The target was a peptidase A2 domain-containing protein from Chloroflexota, possibly a single domain of the full protein. The site, approached by a nanobody, comprised a short helix with neighbouring strands and loops. Everything said here about binding, structures and outcomes alike, was computed rather than measured.

Target sequence: MSVTFAYDATYPGPALPVLEFIIAATDAEQAQTVVGLVDSGADGTLIPAAILHAIGARKIDEAWARTVSGERYPVSIFVVTLTIGDYTLPDVELLANDRTDEIIVGRDVLNQLIVTLNGPAALLEVSA

Starting nanobody, numbered sequentially along the chain: EVQLVESGGGLVQAGGSLRLSCVASGINIKNNILAWYRQPPGNERDWVATILDEKTSVADSVKGRFTVSRDNAKNTLYLQMNSLEPEDTATYYCWDAKYSIWGQGTLVTVSS

Here is the predicted structure of the unmutated complex.
């Protein structure tokens, strides 16, 4: 069984491969549907802090991230459950984005899925 | 024409209070995650506060001083800022997570 997502054609450059997922805390009465950029170049998944706090996600750790210039800054790590179509990924540990509104789906999530980028159709498919 | 418009910024002395408003048009903010961010001069944008339904959270740096709320009937998000400090000087932006849209910002300057 698979689920398909249209690329984001509102981006002023080439249309972006995005996927829609539900993010929730472990004891979630609060869940939120979000749309994230599929980025296989990213090690980890990045979610705006505003979203993580709103759903009551539990902070479990702190780490250091680096900018492209090598500058270190602290980040918080939160645990969540992600649901993409029929696929549920429990206990995903992801990084809070305190600085921008970017939602990035990195290889920590992508490597658990079969993801097909169909550029001519401007569609992304998630299976397995 | 979807937009968020912040207002209520200005010059205030340390220890003072301001209430910021963010009026949404072209979208309904009910049931959305709404947030306030701020960008101090020459610095990166930082998260300040978020609200979903009746649940709110604020950054540690403003805990006990800032309160976020909303009025769904007026389609408006609020930030009540008390006990202002010079380090609170920044442009304040509202953000709607569902539509990923930002306001244009309102400047708050806190003088000593």
């Amino acid at each position: 069984m698979s689920v398909t997502f249209a690329y984001d054609a509102t981006y002023p450059g080439p249309a972006l491969p995005v996927l829609e997922f539900i993010i929730a805390a472990t004891d979630a009465e609060q869940a939120q549907t979000v749309v994230g950029l599929v980025d296989s170049g990213a090690d980890g998944t990045l979610i705006p802090a505003a979203i993580l706090h709103a759903i009551g996600a539990r902070k479990i750790d702190e780490a250091w991230a680096r900018t492209v210039s090598g500058e270190r800054y602290p980040v918080s790590i939160f645990v969540v459950t992600l649901t993409i179509g029929d696929y549920t990924l429990p206990d995903v540990e992801l990084l809070a984005n305190d600085r921008t509104d970017e939602i990035i789906v990195g290889r920590d999530v992508l490597n658990q899925l079969i993801v097909t980028l169909n550029g001519p159709a401007a569609l992304l498919e998630v299976s397995a | 024409e979807v937009q968020l418009v912040e207002s209520g910024g200005g010059l205030v002395q340390a220890g003072g209070s301001l209430r910021l408003s963010c009026v949404a048009s072209g979208i309904n903010i009910k049931n959305n995650i709404l947030a306030w961010y701020r960008q101090p001069p020459g610095n990166e944008r930082d998260w300040v506060a978020t609200i979903l339904d009746e649940k709110t959270s604020v950054a540690d740096s403003v805990k006990g001083r800032f309160t976020v709320s909303r009025d769904n009937a007026k389609n408006t998000l609020y930030l009540q800022m008390n006990s202002l400090e010079p380090e609170d000087t920044a442009t304040y932006y509202c953000w709607d997570a569902k539509y990923s849209i930002w306001g244009q910002g309102t400047l708050v300057t806190v003088s000593s």

In the starting model, nanobody Ile33, Tyr37, Trp47, Thr50, Leu52, Trp95 and Ala97 gathered around the helix face formed by target Ala50, Ile51, His53 and Ala54. Beside it, nanobody Glu44 lay against target Arg99, while nanobody Ser100 and Trp102 hydrogen-bonded to target Asp101. All mutations below were in the nanobody, and residues belong to it unless labelled as the target's.

## Variant 1

The predicted effect of Lys55→Tyr + Ser100→Ile was negative, so the starting design remained the current lead. Lys55 in CDR2 had only grazed target Glu29 and Gln30, whereas Ser100 in CDR3 had hydrogen-bonded to target Asp101. Isoleucine lacks the hydroxyl for such a bond, which may have mattered, but the variant could not be placed reliably and either mutation could have been responsible.

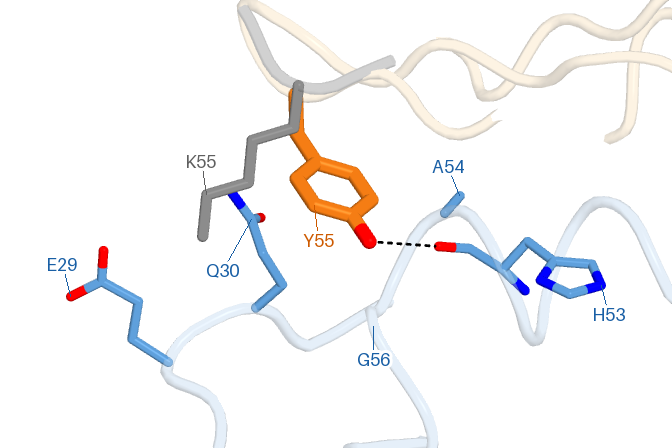
Lys55→Tyr with target Glu29, Gln30, His53, Ala54 and Gly56, showing the old side chain in gray, the new one in orange and target residues in blue. Each close-up shows one of several predicted models, with close polar atoms joined by dashes; the discussion ignores those that don't recur across predictions.

## Variant 2

With Ile33→Val + Asp53→Asn the modelled interface improved, and this variant became the current lead. Valine, one carbon smaller, kept the CDR1 packing against target Gln32, Ile51 and Ala54, and a backbone hydrogen bond to target Gln32 appeared. Leu52 also reached target Ile55, although Ser100 lost its bond to target Asp101. Position 53 had no persistent contact before or after. The smaller side chain may have let the loop settle closer, but removing the negative charge could also have contributed.

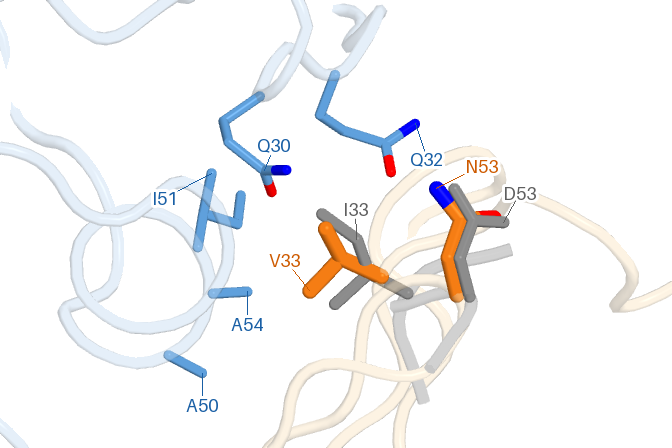
Ile33→Val + Asp53→Asn with target Gln30, Gln32, Ile51 and Ala54.

## Variant 3

Ser57→Gly + Ser100→His was predicted to be helpful, and both mutations were carried forward. Ser100 had by now only a glancing contact with target Asp101. Histidine, longer and still polar, lay against that aspartate and hydrogen-bonded to it, including to its backbone. Gly57 gave up a faint contact with target His53, while Lys55 came to rest on target Gly56. The histidine offered the likelier explanation, though it was not tested alone.

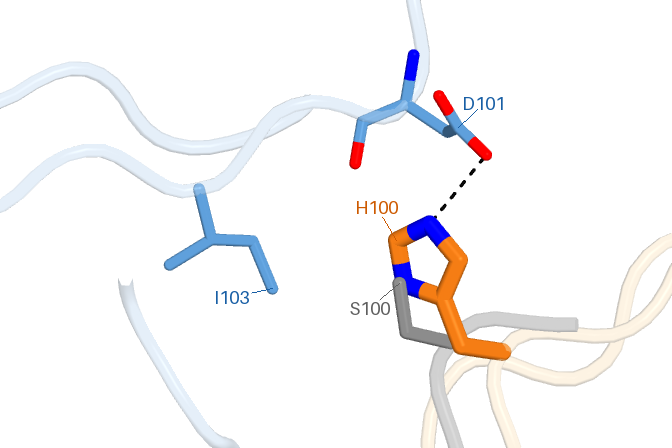
Ser100→His with target Asp101 and Ile103.

## Variant 4

Predicted affinity was much lower for Val33→Leu + Glu54→Arg, and the current lead stood. No dependable binding orientation emerged. Val33 had fitted against target Gln32, Ile51 and Ala54, where the longer, differently branched leucine may have been awkward. Glu54 had merely brushed target Gln30, but reversing its charge could have had a separate cost.

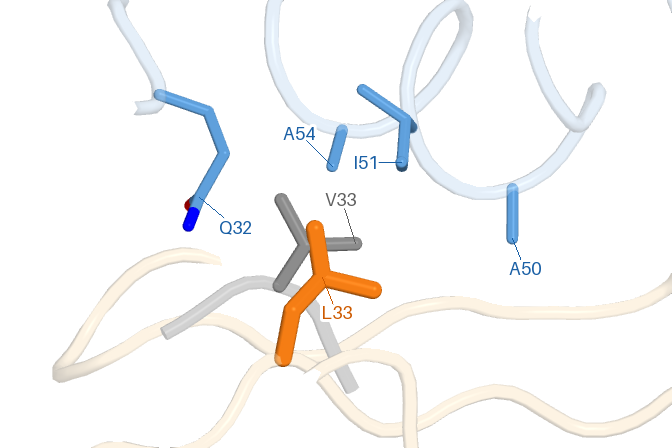
Val33→Leu with target Gln32, Ala50, Ile51 and Ala54.

## Variant 5

Ala35→Asn + Leu52→Tyr was expected to hurt badly and was dropped. Ala35 had sat just within reach of target Ala50, and Leu52 had packed against target Gln30, Ala54 and Ile55. The new complex was too uncertain to interpret, but both replacements were larger and more polar, so they may have crowded a largely nonpolar helix face.

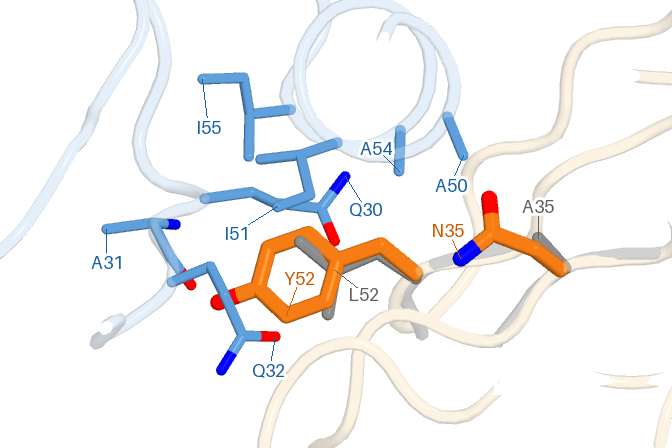
Ala35→Asn + Leu52→Tyr, laid onto the earlier design's pose, with target Gln30, Ala50, Ala54 and Ile55.

## Variant 6

With Val33→Glu + Ala35→Pro + Asn53→Gln + His100→Met the modelled interface deteriorated severely, leaving no credible placement, and none was kept. Glutamate put a charge where valine had met target Ile51 and Ala54, and proline could have distorted the strand. In the current lead, Asn53 hydrogen-bonded to target Gln30 and His100 to target Asp101, so those interactions were also at risk. The four effects could not be separated.

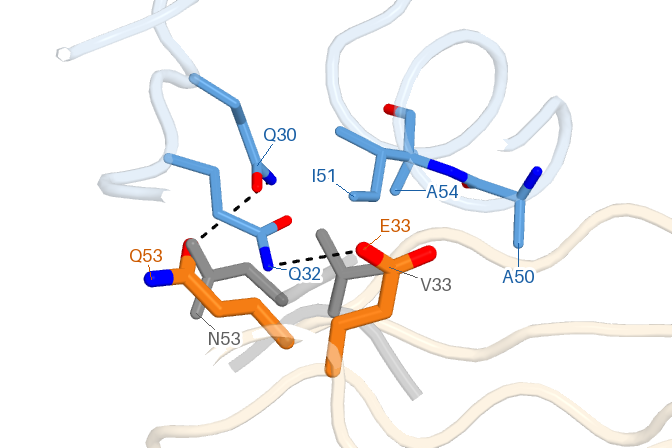
Val33→Glu + Asn53→Gln with target Gln30, Gln32, Ile51 and Ala54.

## Variant 7

Val33→Trp, on its own, was predicted to be very harmful, and valine stayed. The nanobody no longer had a well-defined position on the target. Here the loss could be assigned to one mutation: the space beside target Gln32, Ile51 and Ala54 had accommodated isoleucine and valine, but was probably too tight for an indole ring.

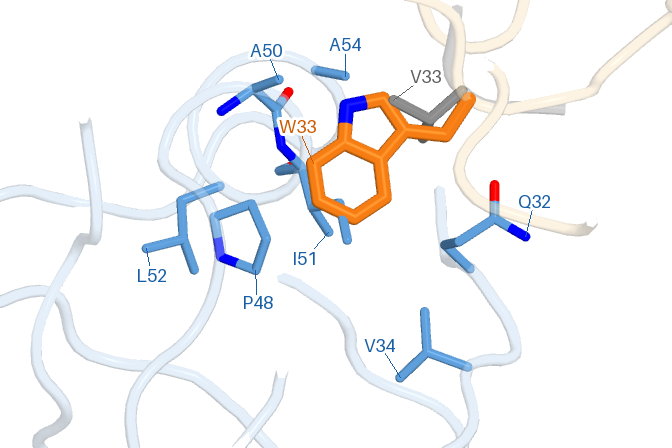
Val33→Trp, laid onto the earlier design's pose, with target Gln32, Val34, Pro48, Ile51 and Ala54.

## Variant 8

For Thr50→Ile + Ile51→Asn + Leu52→Phe + Trp95→Phe the predicted effect was strongly negative, and the current lead was unchanged. Thr50 had hydrogen-bonded to the backbone of target Ala50 while packing along the helix, a dual role that isoleucine's side chain cannot fill. Trp95 had spanned target Pro48, Ala50, Ile51 and Asp101, probably more than phenylalanine could cover. Leu52 had also packed on the helix, while nanobody Ile51 scarcely met it. Without a trustworthy model, no single cause could be identified.

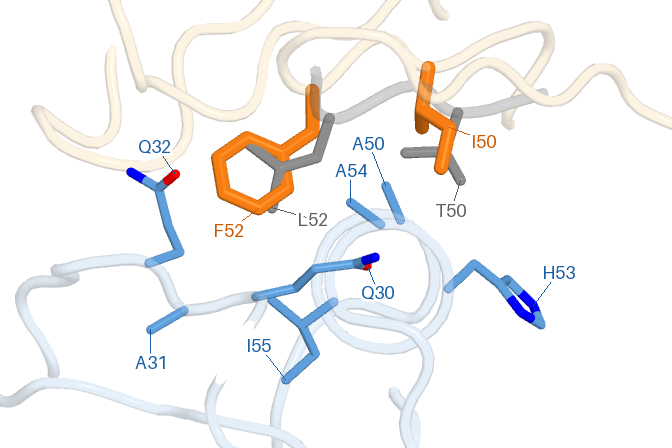
Thr50→Ile + Leu52→Phe with target Gln30, Ala50, His53, Ala54 and Ile55.

## Variant 9

Val33→Thr + Leu52→Pro gave far lower predicted affinity and was set aside. Its placement on the target was uncertain. Threonine resembles valine in shape but would bring a hydroxyl toward target Ile51 and Ala54. Proline would constrain the CDR2 backbone and lack leucine's reach toward target Gln30 and Ile55. Either could have weakened the packing around the helix.

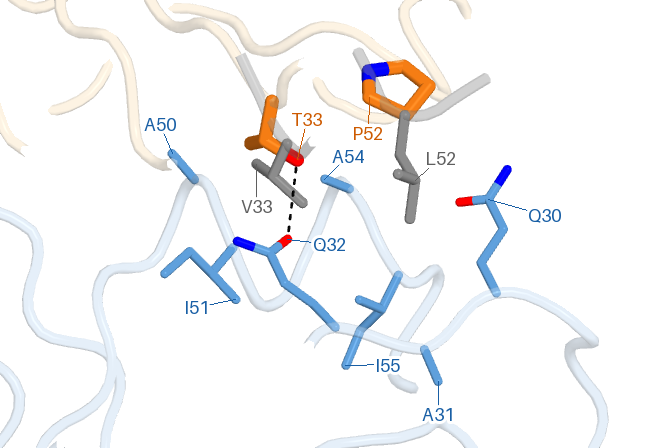
Val33→Thr + Leu52→Pro with target Gln30, Gln32, Ile51, Ala54 and Ile55.

## Variant 10

Lys55→Asn, on its own, was expected to help and gave the new current lead. Lysine had rested against target Gly56, whereas asparagine hydrogen-bonded to the backbone of target Ala54. Carbonyls at the end of a helix often lack partners within it, so a short amide was plausibly a better match here than a long, flexible, charged side chain.

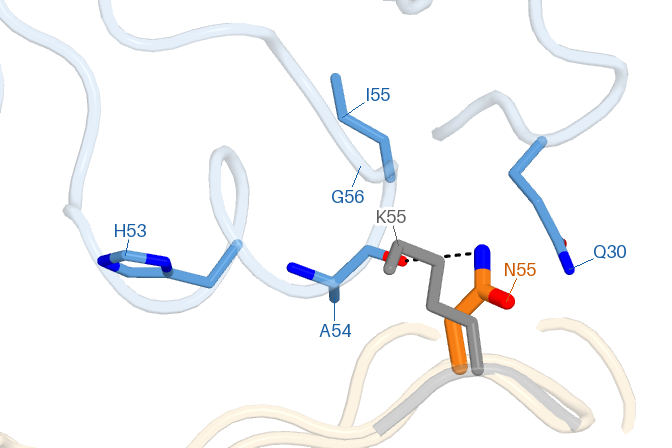
Lys55→Asn with target His53, Ala54, Ile55 and Gly56.

## Variant 11

Ile51→Met + Leu52→Met was predicted to be very harmful and was not retained. Nanobody Ile51 had only skimmed target Ala54, while Leu52 had packed against target Gln30, Ala54 and Ile55. Both positions stayed hydrophobic, yet no convincing complex formed in the model. This suggested that branched shape mattered, either at the contact itself or in supporting CDR2.

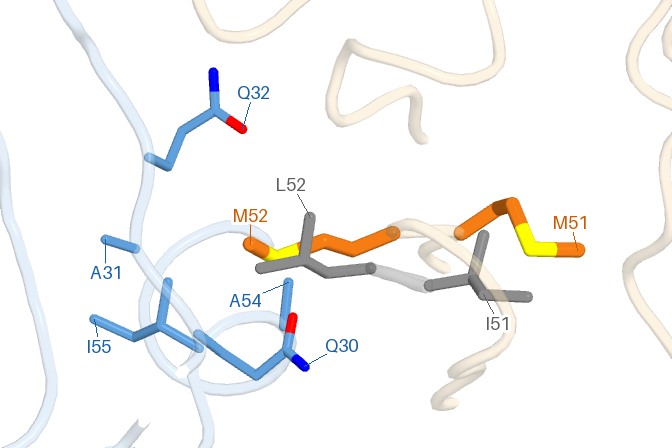
Ile51→Met + Leu52→Met with target Gln30, Gln32, Ala54 and Ile55.

## Variant 12

Asn32→Asp was predicted to be harmless but offered no clear gain, so the current lead stayed. Asparagine and aspartate both made only marginal contact with target Gln32, consistent with a rim position that could accept a negative charge.

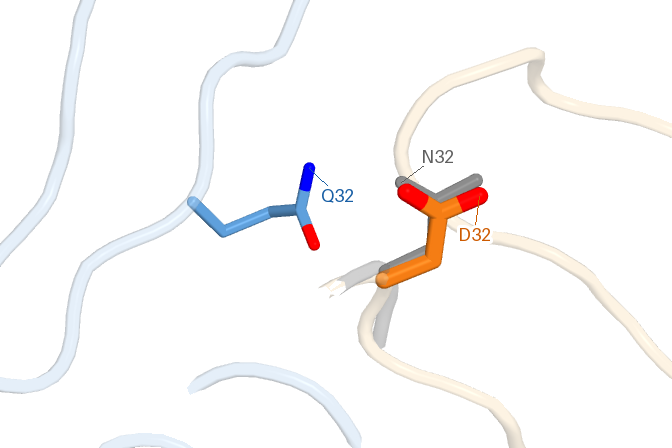
Nanobody Asn32→Asp with target Gln32.

## Variant 13

With Asn32→Ser + Asn55→Ser, predicted affinity was lower, and both asparagines remained. Ser32 still grazed target Gln32, and Ser55 still hydrogen-bonded to the backbone of target Ala54. The contacts therefore did not explain the decline.

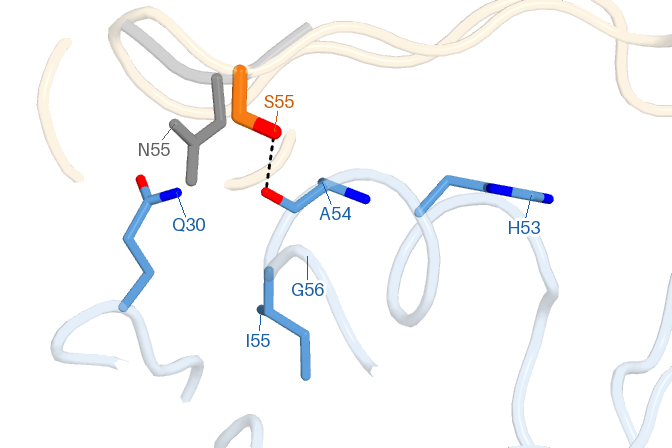
Asn55→Ser with target His53, Ala54, Ile55 and Gly56.

## Variant 14

For Lys30→Ser + Asn32→Asp + Val58→Tyr + Ala97→Leu the predicted effect was positive, and all four entered the current lead. Of the new residues, only Leu97 made a steady contact, presenting a larger nonpolar side chain to target Ile51. Elsewhere, Trp47 gained target Ala49, Tyr37 left target Ala50, and Val33 lost both its packing on target Ile51 and its backbone bond to target Gln32. Leucine may have covered target Ile51 better as the interface shifted, but indirect effects of the other mutations remained possible.

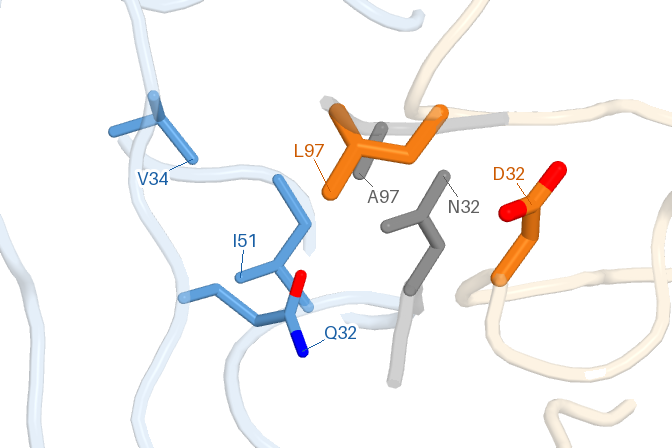
Asn32→Asp + Ala97→Leu with target Gln32, Val34 and Ile51.

## Variant 15

After Leu97→Ile the modelled interface deteriorated sharply, so leucine was kept. Isoleucine still packed against target Ile51, but a salt bridge in the current lead, between framework Asp46 and target Arg99, disappeared. Branching closer to the backbone may have nudged the nanobody enough to disturb that separate patch, although the local contacts gave no direct explanation.

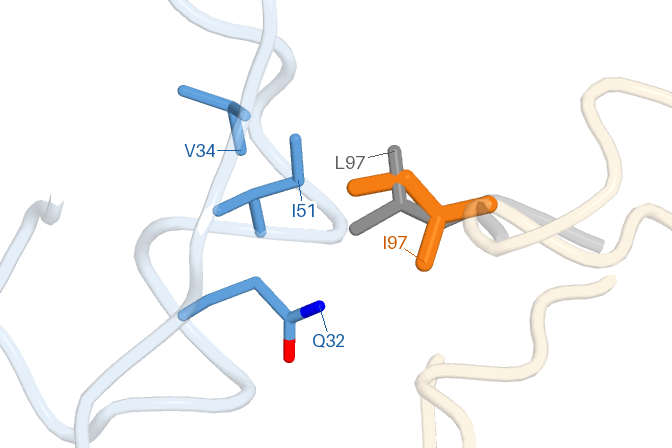
Leu97→Ile with target Gln32, Val34 and Ile51.

## Variant 16

Leu52→Gln + Asn53→Ser was expected to hurt considerably, and the current lead held. Leu52 had lain against target Gln30 and Ala54, while Asn53 by this stage hardly reached target Gln30. Losing the nonpolar leucine seemed the more probable cause, but the mutations came together and the variant's orientation was unresolved.

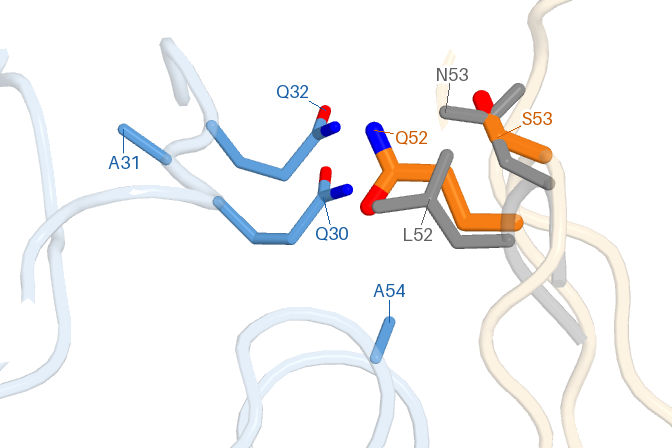
Leu52→Gln + Asn53→Ser with target Gln30, Ala31, Gln32 and Ala54.

## Variant 17

Asn55→Leu + Gly57→Tyr had a strongly negative predicted effect and was discarded. Leucine's side chain could not reproduce the hydrogen bond to the backbone of target Ala54, and tyrosine added a large ring where glycine had just met target His53. Both were plausible liabilities, though the model was too doubtful to show either.

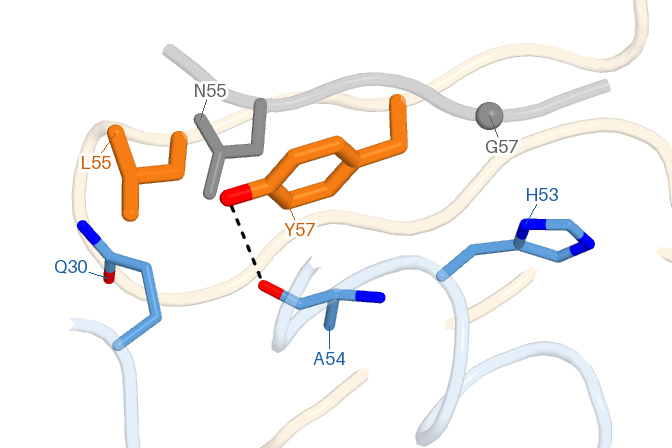
Asn55→Leu + Gly57→Tyr with target Gln30, His53 and Ala54.

## The final design

Variant 14 was the best overall, with a confidently modelled interface that was greatly improved over the start. It carried Lys30→Ser + Asn32→Asp + Ile33→Val + Asp53→Asn + Lys55→Asn + Ser57→Gly + Val58→Tyr + Ala97→Leu + Ser100→His.

Final sequence: EVQLVESGGGLVQAGGSLRLSCVASGINISNDVLAWYRQPPGNERDWVATILNENTGYADSVKGRFTVSRDNAKNTLYLQMNSLEPEDTATYYCWDLKYHIWGQGTLVTVSS

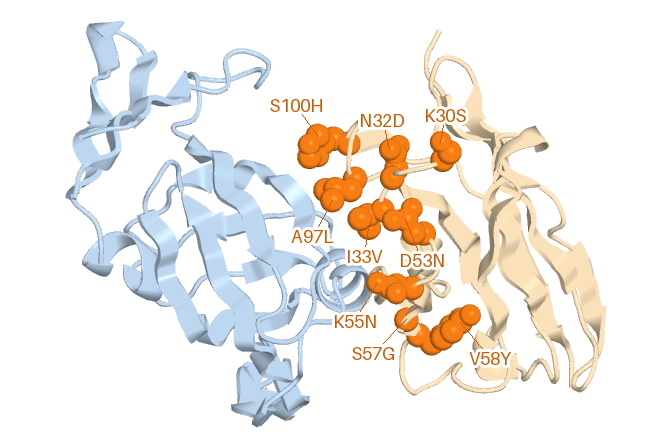
The final complex, with the target in pale blue, the nanobody in pale orange and side chains that differ from the start as orange spheres.

The predictions favored close nonpolar packing around the target helix: a compact valine at 33, leucines at 52 and 97, and broad tryptophan rings at 47 and 95. Short polar side chains complemented this packing, with Thr50 and Asn55 hydrogen-bonding to the backbone of target Ala50 and Ala54, respectively.

At the neighbouring target loop, the favored partners were polar or charged. Glu44 and Asp46 formed salt bridges with target Arg99, Trp47 paired backbone to backbone with target Asp98, and Trp102 hydrogen-bonded to target Asp101. These framework residues were never mutated, so their importance was inferred from contacts alone. His100 arrived in an improved variant but was not among the final steady contacts.

The clearest things to avoid were tryptophan at 33 and isoleucine at 97, each predicted to be very harmful alone. Every variant replacing Leu52 also fared much worse, as did those with a polar residue at 33, though always alongside other mutations. Overall, the models favored side chains whose size and branching matched the helix, and hydrophobicity alone was not enough.